# Tuning a nanobody against an archaeal molybdopterin synthase sulfur carrier subunit

This site asks a binder to handle three kinds of chemistry at once: a cluster of carboxylates, an exposed strand edge, and a few aliphatic side chains. Polar groups lose water when covered, so the binder has to offer them something in return. The target is the sulfur carrier subunit of an archaeal molybdopterin synthase, and the binder is a nanobody. All structures and binding outcomes here are computed, and none has been tested experimentally.

Target: MTEGYVRVLAFGPIAEAIGSRTSKVEWRENLSIEDIIIELKMDHWLGQGLAVALNGERCPVDVHCQRGDEVALLPPVSGG

Starting nanobody: QGQLVESGGGLVQPGGSLRLSCADAGDAVSRHHMAWYRQAPGKERELVARIYTSGTTRYADFVKGRFTISRDNAKSTLYLQMNSLKPEDTAMYYCARAVYNREEGILTVYWGQGTRVTVSA

This is the structural model for those sequences.
Amino acid sequence: MTEGYVRVLAFGPIAEAIGSRTSKVEWRENLSIEDIIIELKMDHWLGQGLAVALNGERCPVDVHCQRGDEVALLPPVSGG
Amino acid sequence: QGQLVESGGGLVQPGGSLRLSCADAGDAVSRHHMAWYRQAPGKERELVARIYTSGTTRYADFVKGRFTISRDNAKSTLYLQMNSLKPEDTAMYYCARAVYNREEGILTVYWGQGTRVTVSA
Repeated sequence: MTEGYVRVLAFGPIAEAIGSRTSKVEWRENLSIEDIIIELKMDHWLGQGLAVALNGERCPVDVHCQRGDEVALLPPVSGG
Repeated sequence: QGQLVESGGGLVQPGGSLRLSCADAGDAVSRHHMAWYRQAPGKERELVARIYTSGTTRYADFVKGRFTISRDNAKSTLYLQMNSLKPEDTAMYYCARAVYNREEGILTVYWGQGTRVTVSA
């Protein structure tokens, strides 16, 4: 029986709202990045241009995670 | 954390129906994201359905409209209505609650003890 986590990195105001720059989320089958956002109560950011990266690559929020994945929650960036 | 208690499992013929219940003692189910998972012998635990605090629901592809997750906030109870049951639905069914601990930075899933569903001719 295998346990594992997805590591979540939050930046800027998202980190402040969560209360931590890093979080661990217990992995389970069919866990999407969107599920993580909602379960951390950060879903209001979805309407404000929240971007996500999975293992360093930008992706849609409906992508499913695996054990050991790292998810970054990025506030909107205008012009970089 | 509070205790999750599942009930409503049993033996049923293919095509039959069951309604599973999950009581969340000491807490309101409406305050948490809740889910049903199942585990068949020799397989990993898999998602069946989720309900978020908003009331939005999500279902695994295999459900195909046969199951409905719901909750009764007045009774602090989560439900799974299972219709058109098939032998492959035979599994232990678990209620789950997701809770974030801000001090530790960990989101933990809490599980009940499960209720057995057997679909057999």

Numbering is sequential along each chain, with no antibody scheme. In the starting model, the nanobody's CDR3 pairs with the target strand at Lys24 and Glu26, while CDR1 and CDR2 face the helix carrying Asp35, Ile38 and Glu39. Each step modifies the incumbent, the best design so far.

## Step 1: R50Y+Y100L

R50Y+Y100L is predicted to underperform the incumbent. Binder Arg50 normally forms salt bridges with target Asp35 and Glu39, while Tyr100 rests on target Ile18 and Leu40 and hydrogen-bonds to Ser23. The variant has no reliable bound model, and either the missing charge or the missing phenol could be responsible.

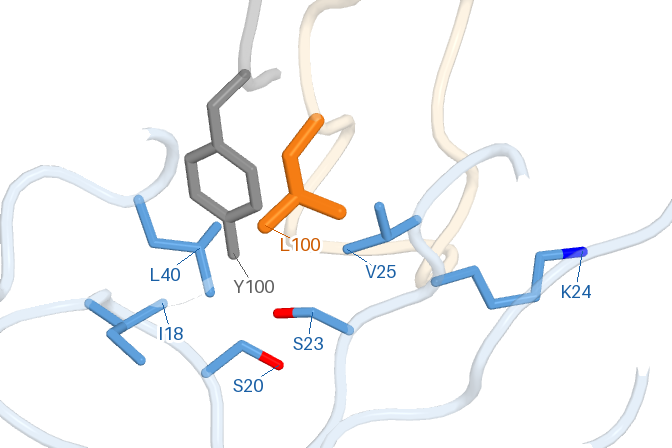
Y100L overlaid on the incumbent's pose near target Ile18, Ser23 and Leu40, with the old side chain gray, the new one orange and target residues blue. Each close-up shows one of several predicted models, with close polar atoms joined by dashes; only those that persist from model to model count as bonds in the text.

## Step 2: I106Y

Carrying I106Y, the nanobody is expected to bind more weakly. Binder Ile106 lies against target Lys24, within the paired strand. A bulky ring may fit poorly there, or isoleucine's branching may support the extended backbone, but the variant's placement is too uncertain to tell.

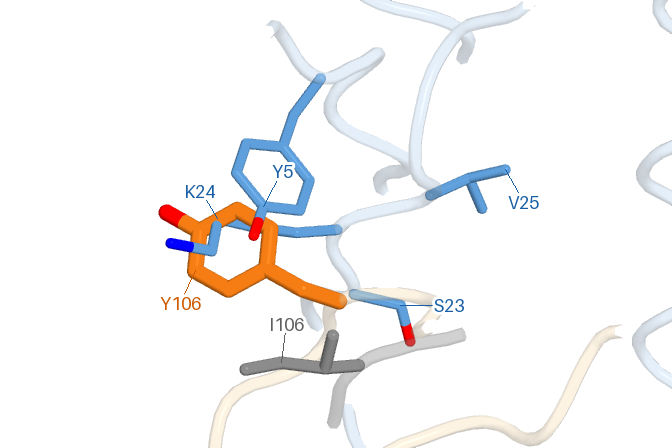
I106Y overlaid near target Tyr5 and Lys24.

## Step 3: Y100K+I106S

With Y100K+I106S, predicted binding is looser. The changes replace the ring covering target Ile18 and Leu40 and the hydrocarbon beside target Lys24. No dependable pose emerges. More polar side chains plausibly pack less well, though the two effects cannot be separated.

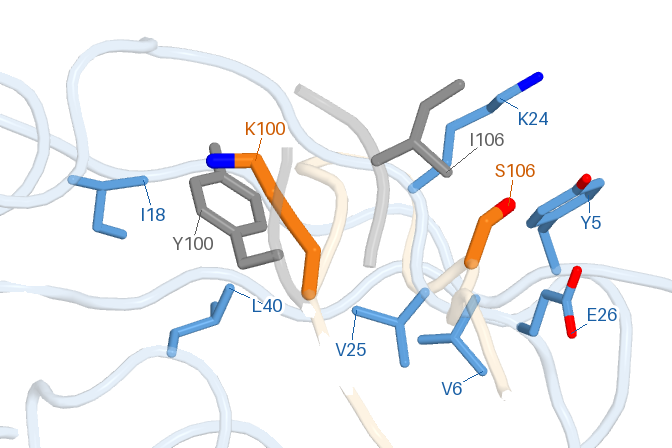
Y100K+I106S overlaid near target Ile18, Lys24 and Leu40.

## Step 4: Y52Q+L107K

Modelled binding under Y52Q+L107K is impaired. Binder Tyr52 touches target Ile38 and hydrogen-bonds to Asp35, while binder Leu107 nestles among target Val25, Glu39 and Leu40. The new contacts are unresolved, but losing a ring and putting charge in a partly nonpolar spot could both hurt.

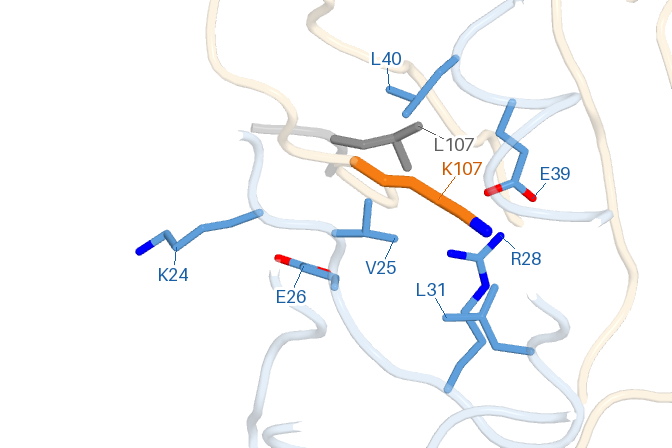
L107K overlaid near target Val25, Glu39 and Leu40.

## Step 5: T108N+V109R

Variant T108N+V109R is predicted to be a compromised binder. Binder Thr108 only grazes target Glu26, whereas Val109 hydrogen-bonds to it through the backbone and leans on target Arg28. A new arginine there could repel Arg28, although this is a guess, with two changes and no trustworthy pose.

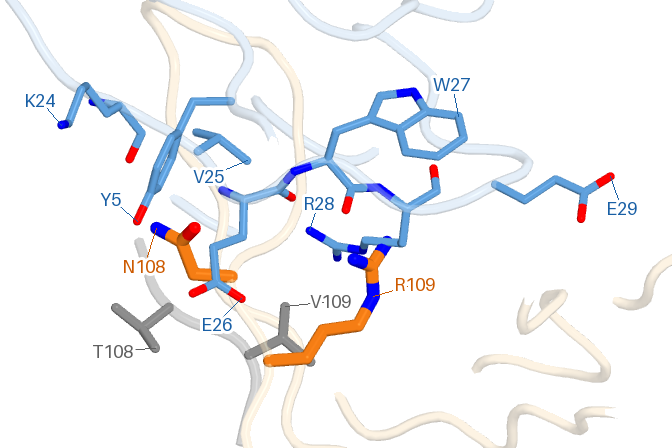
T108N+V109R overlaid near target Glu26 and Arg28.

## Step 6: R58M

Versus the incumbent, R58M is computed to bind worse. Binder Arg58 hydrogen-bonds to target Ser32 and forms a salt bridge with Asp35. The variant cannot be placed with confidence. Methionine keeps much of the length but can replace neither interaction, suggesting that the charged tip matters.

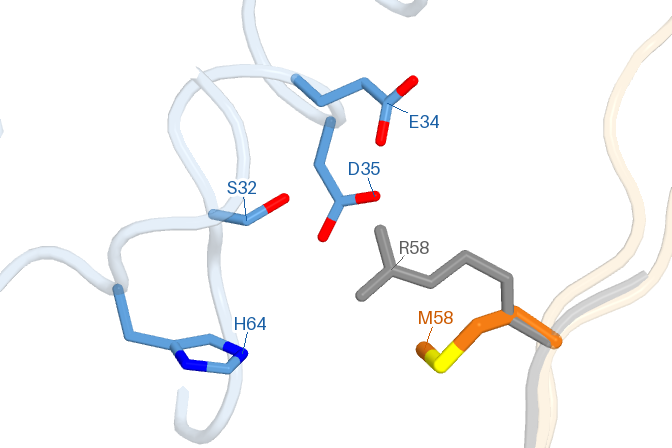
R58M overlaid near target Ser32, Glu34 and Asp35.

## Step 7: L107N

L107N falls behind the incumbent in predicted binding. Binder Leu107 pairs its backbone with target Lys24 and Glu26. Asparagine could in principle do the same, so the likelier cost is leucine's nonpolar contact with target Val25 and Leu40. No firm pose is available to confirm this.

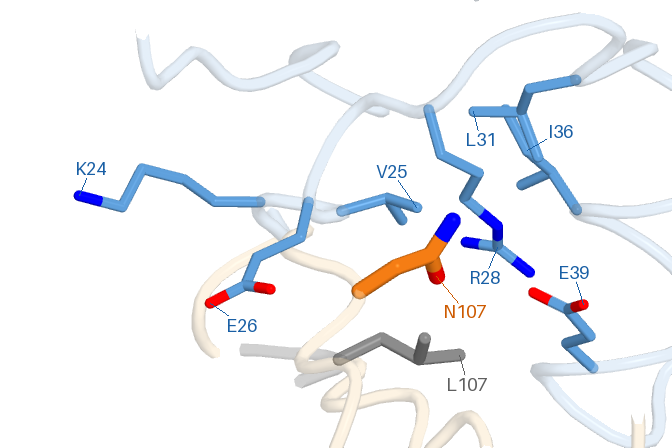
L107N overlaid near target Lys24, Val25 and Glu26.

## Step 8: H33I+R50E

Carrying H33I+R50E, the nanobody is expected to be a weaker binder, with no settled pose. Binder His33 contacts target Ile38 and Glu39 and hydrogen-bonds to the Ile38 backbone. Reversing the charge of binder Arg50 beside target Asp35 and Glu39 looks repulsive, but H33I may also contribute.

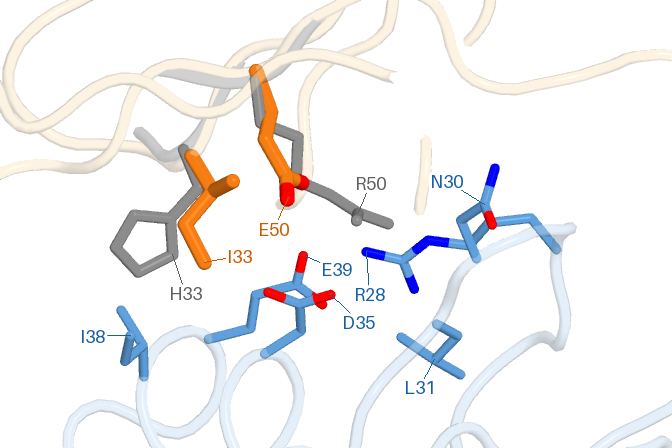
H33I+R50E overlaid near target Asp35, Ile38 and Glu39.

## Step 9: Y100A

With Y100A, the nanobody is predicted to hold the target more loosely. Alanine has neither a ring to cover target Ile18 and Leu40 nor a hydroxyl for Ser23. Its placement is uncertain, but this single change suggests that binder Tyr100 is an anchor.

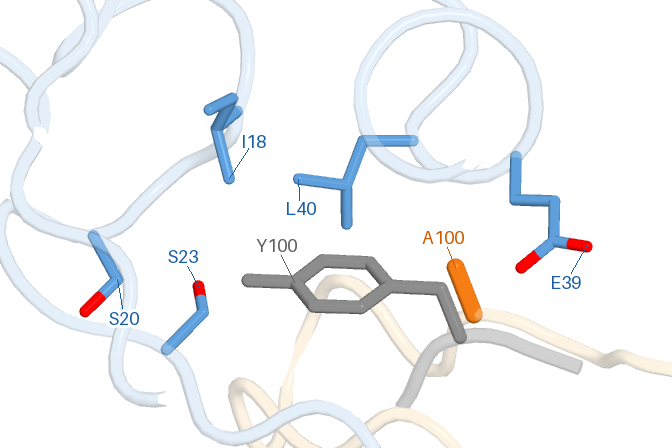
Y100A overlaid near target Ile18, Ser23 and Leu40.

## Step 10: H33P

Predicted binding under H33P is improved, and this variant becomes the incumbent. Binder Pro33 makes no consistent target contact, giving up histidine's interactions with Ile38 and Glu39. The model also loses the bonds from binder Tyr52 and Arg58 to target Asp35. The contacts therefore do not explain the gain. Proline restricts the backbone and might hold CDR1 in a useful shape.

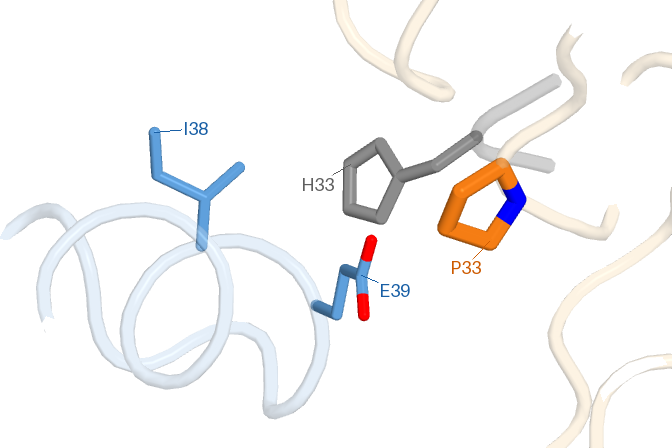
H33P beside target Ile38 and Glu39.

## Step 11: Y100V+G105R

Variant Y100V+G105R is modelled as a severely compromised binder, without a reliable pose. Valine lacks the reach and hydroxyl that binder Tyr100 uses at target Ile18, Ser23 and Leu40. Arginine adds bulk and positive charge where binder Gly105 pairs with the backbone of target Lys24. Either could be costly.

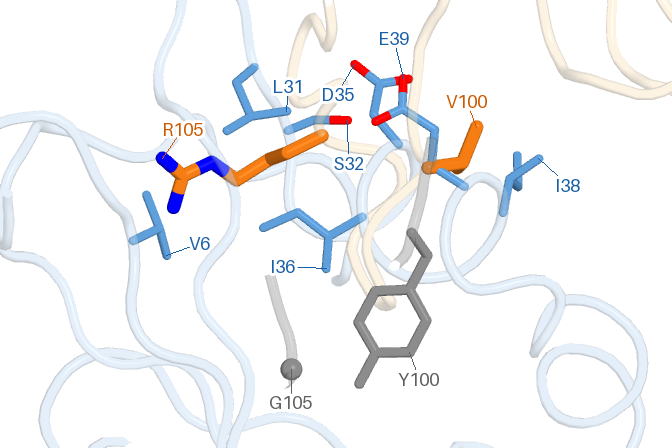
Y100V+G105R overlaid, with target Asp35, Ile38 and Glu39 drawn.

## Step 12: R50Y

Versus the incumbent, R50Y is predicted to bind far worse. Here it stands alone, so the loss belongs to binder position 50. The bound geometry is unresolved, but neutral tyrosine cannot reproduce arginine's salt bridges to target Asp35 and Glu39. Those apparently outweigh any repulsion from nearby target Arg28.

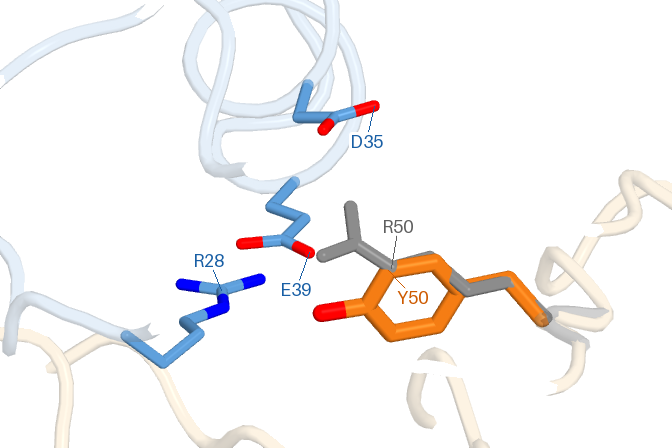
R50Y overlaid near target Arg28, Asp35 and Glu39.

## Step 13: T108R

T108R outperforms the incumbent by a wide predicted margin and is carried forward with H33P. Binder Thr108 only brushes target Glu26, and Arg108 makes similarly slight contact with Glu26 and Tyr5.

The clearer differences lie in the framework. Binder Tyr37 trades its hydrogen bond to target Arg28 for one to the backbone of Glu29 and packs against that residue, while binder Arg45 gains a salt bridge to it. Extra positive charge may suit this acidic surface, but the local contacts alone do not explain so large a gain.

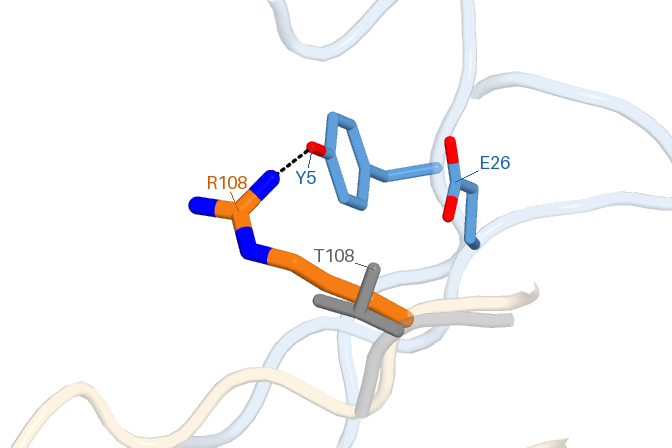
T108R beside target Tyr5 and Glu26.

## Step 14: R102V

Carrying R102V, the nanobody is expected to bind about as well as the incumbent, which stays. Binder Arg102 hydrogen-bonds to the backbone of target Ala17 and Ile18, whereas valine rests against Gly19. Binder Tyr37 also loses its packing on target Glu29. Arginine's hydrogen bonds appear replaceable.

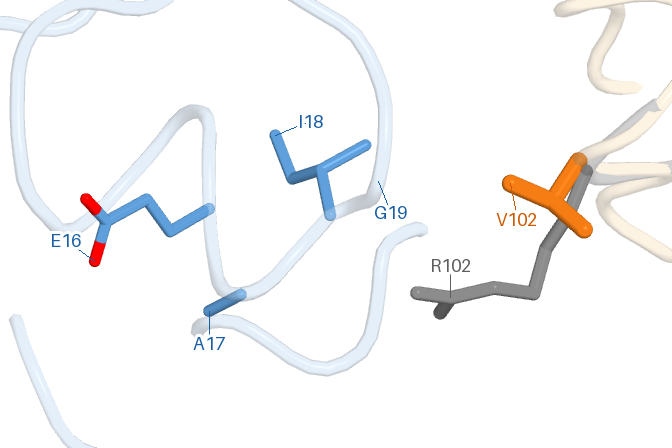
R102V beside target Ala17, Ile18 and Gly19.

## Step 15: R102G

With R102G, computed binding is much looser, and no convincing pose results. Losing the hydrogen bonds to target Ala17 and Ile18 is an incomplete explanation, since valine loses them too. Glycine offers no substitute packing and may make CDR3 too flexible.

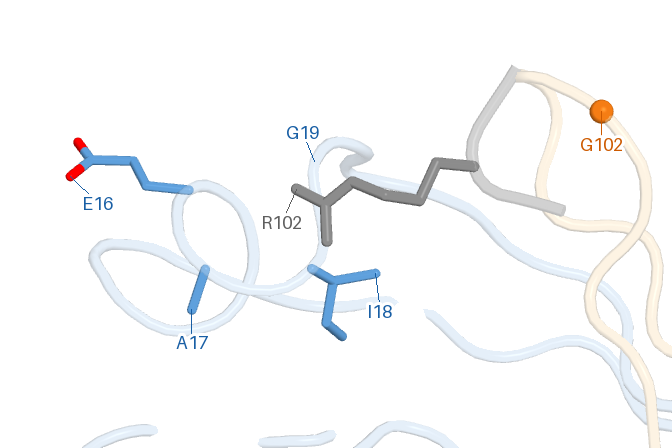
R102G overlaid near target Ala17, Ile18 and Gly19.

## Step 16: Y52F+G105A

Modelled binding under Y52F+G105A is improved, and both changes join the incumbent. Binder Phe52 keeps the contact with target Ile38 but drops the hydrogen bond to Asp35, which Tyr52 shows again in the preceding incumbent. Binder Ala105 retains glycine's backbone bond to target Lys24. No new contact explains the gain, and this step alone cannot assign it to either change.

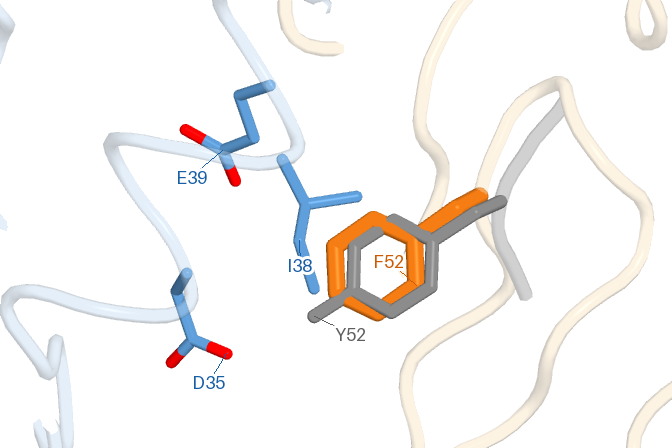
Y52F beside target Asp35 and Ile38.

## Step 17: R58N+A105G

Variant R58N+A105G is predicted to be a much poorer binder. In the incumbent, binder Arg58 forms salt bridges with target Glu34 and Asp35, while the shorter, neutral asparagine has no lasting contact. Binder Gly105 keeps the backbone bond to target Lys24. Added packing of binder Leu107 on target Leu40 evidently does not compensate.

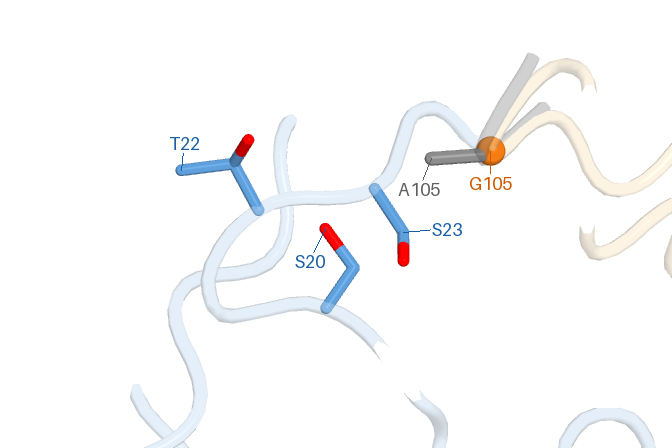
A105G beside target Ser20, Thr22 and Ser23.

## Step 18: A105G

Versus the incumbent, A105G alone is computed to bind worse, which supports a contribution from binder Ala105 in step 16. The backbone bond to target Lys24 survives, so the contacts offer no reason. Alanine may reduce the cost of ordering the loop by limiting its freedom.

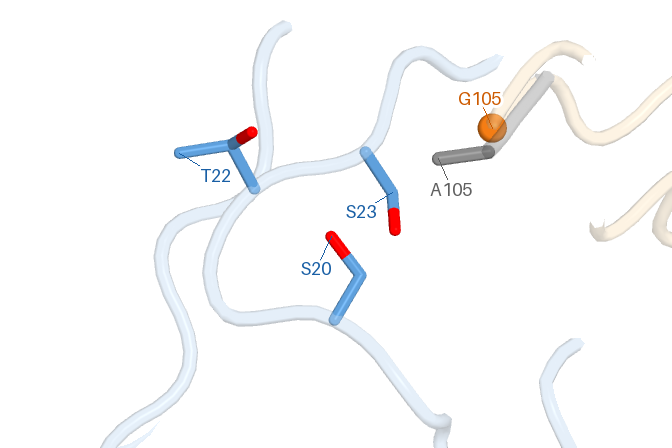
A105G with target Ser20, Thr22 and Ser23.

## Step 19: R58N

R58N alone is predicted to underperform the incumbent. The salt bridges to target Glu34 and Asp35 disappear again, and binder Leu107 again picks up target Leu40. As with methionine, lost charge is the likely cause. Each change from step 17 thus costs something alone, and the pair costs more.

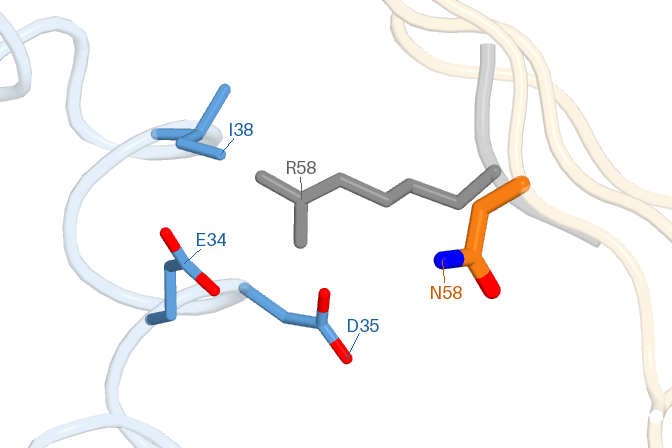
R58N beside target Glu34 and Asp35.

## What this target wants from a binder

The best design is the one from step 16, carrying H33P+Y52F+G105A+T108R. It is predicted to bind far better than the start, with a confidently modelled interface.

Final nanobody: QGQLVESGGGLVQPGGSLRLSCADAGDAVSRHPMAWYRQAPGKERELVARIFTSGTTRYADFVKGRFTISRDNAKSTLYLQMNSLKPEDTAMYYCARAVYNREEAILRVYWGQGTRVTVSA

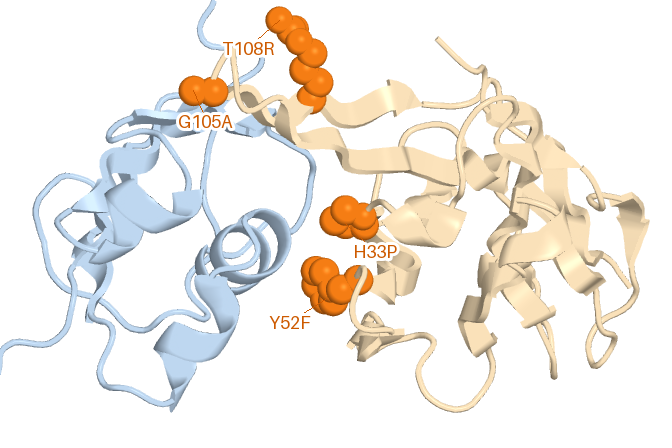
The final complex, with the target pale blue, the binder pale orange and side chains that differ from the start as orange spheres.

The predictions favor positive charge facing the acidic helix: binder Arg50 for target Asp35 and Glu39, and binder Arg58 for target Glu34 and Asp35. Neutral replacements fare worse at both. Nearby, a ring at binder position 52 covers target Ile38, and the best design does without its hydroxyl.

Along the target's strand edge, they favor backbone pairing through binder positions 105, 107 and 109, supported by the aliphatic side chains of Ile106 and Leu107. Binder Tyr100 supplies both a broad face for target Ile18 and Leu40 and a hydroxyl for Ser23. Arginine is strongly preferred to threonine at binder position 108, beside target Glu26, and comes with framework contacts from Tyr37 and Arg45 to target Glu29.

Binder Pro33 and Ala105 are also favored, possibly for loop shape, and position 102 accepts either arginine or valine. On the binder, the predictions argue against glycine at 102 or 105, trimming Tyr100, tyrosine at 106, a polar side chain at 107, and removing the charge at 50 or 58.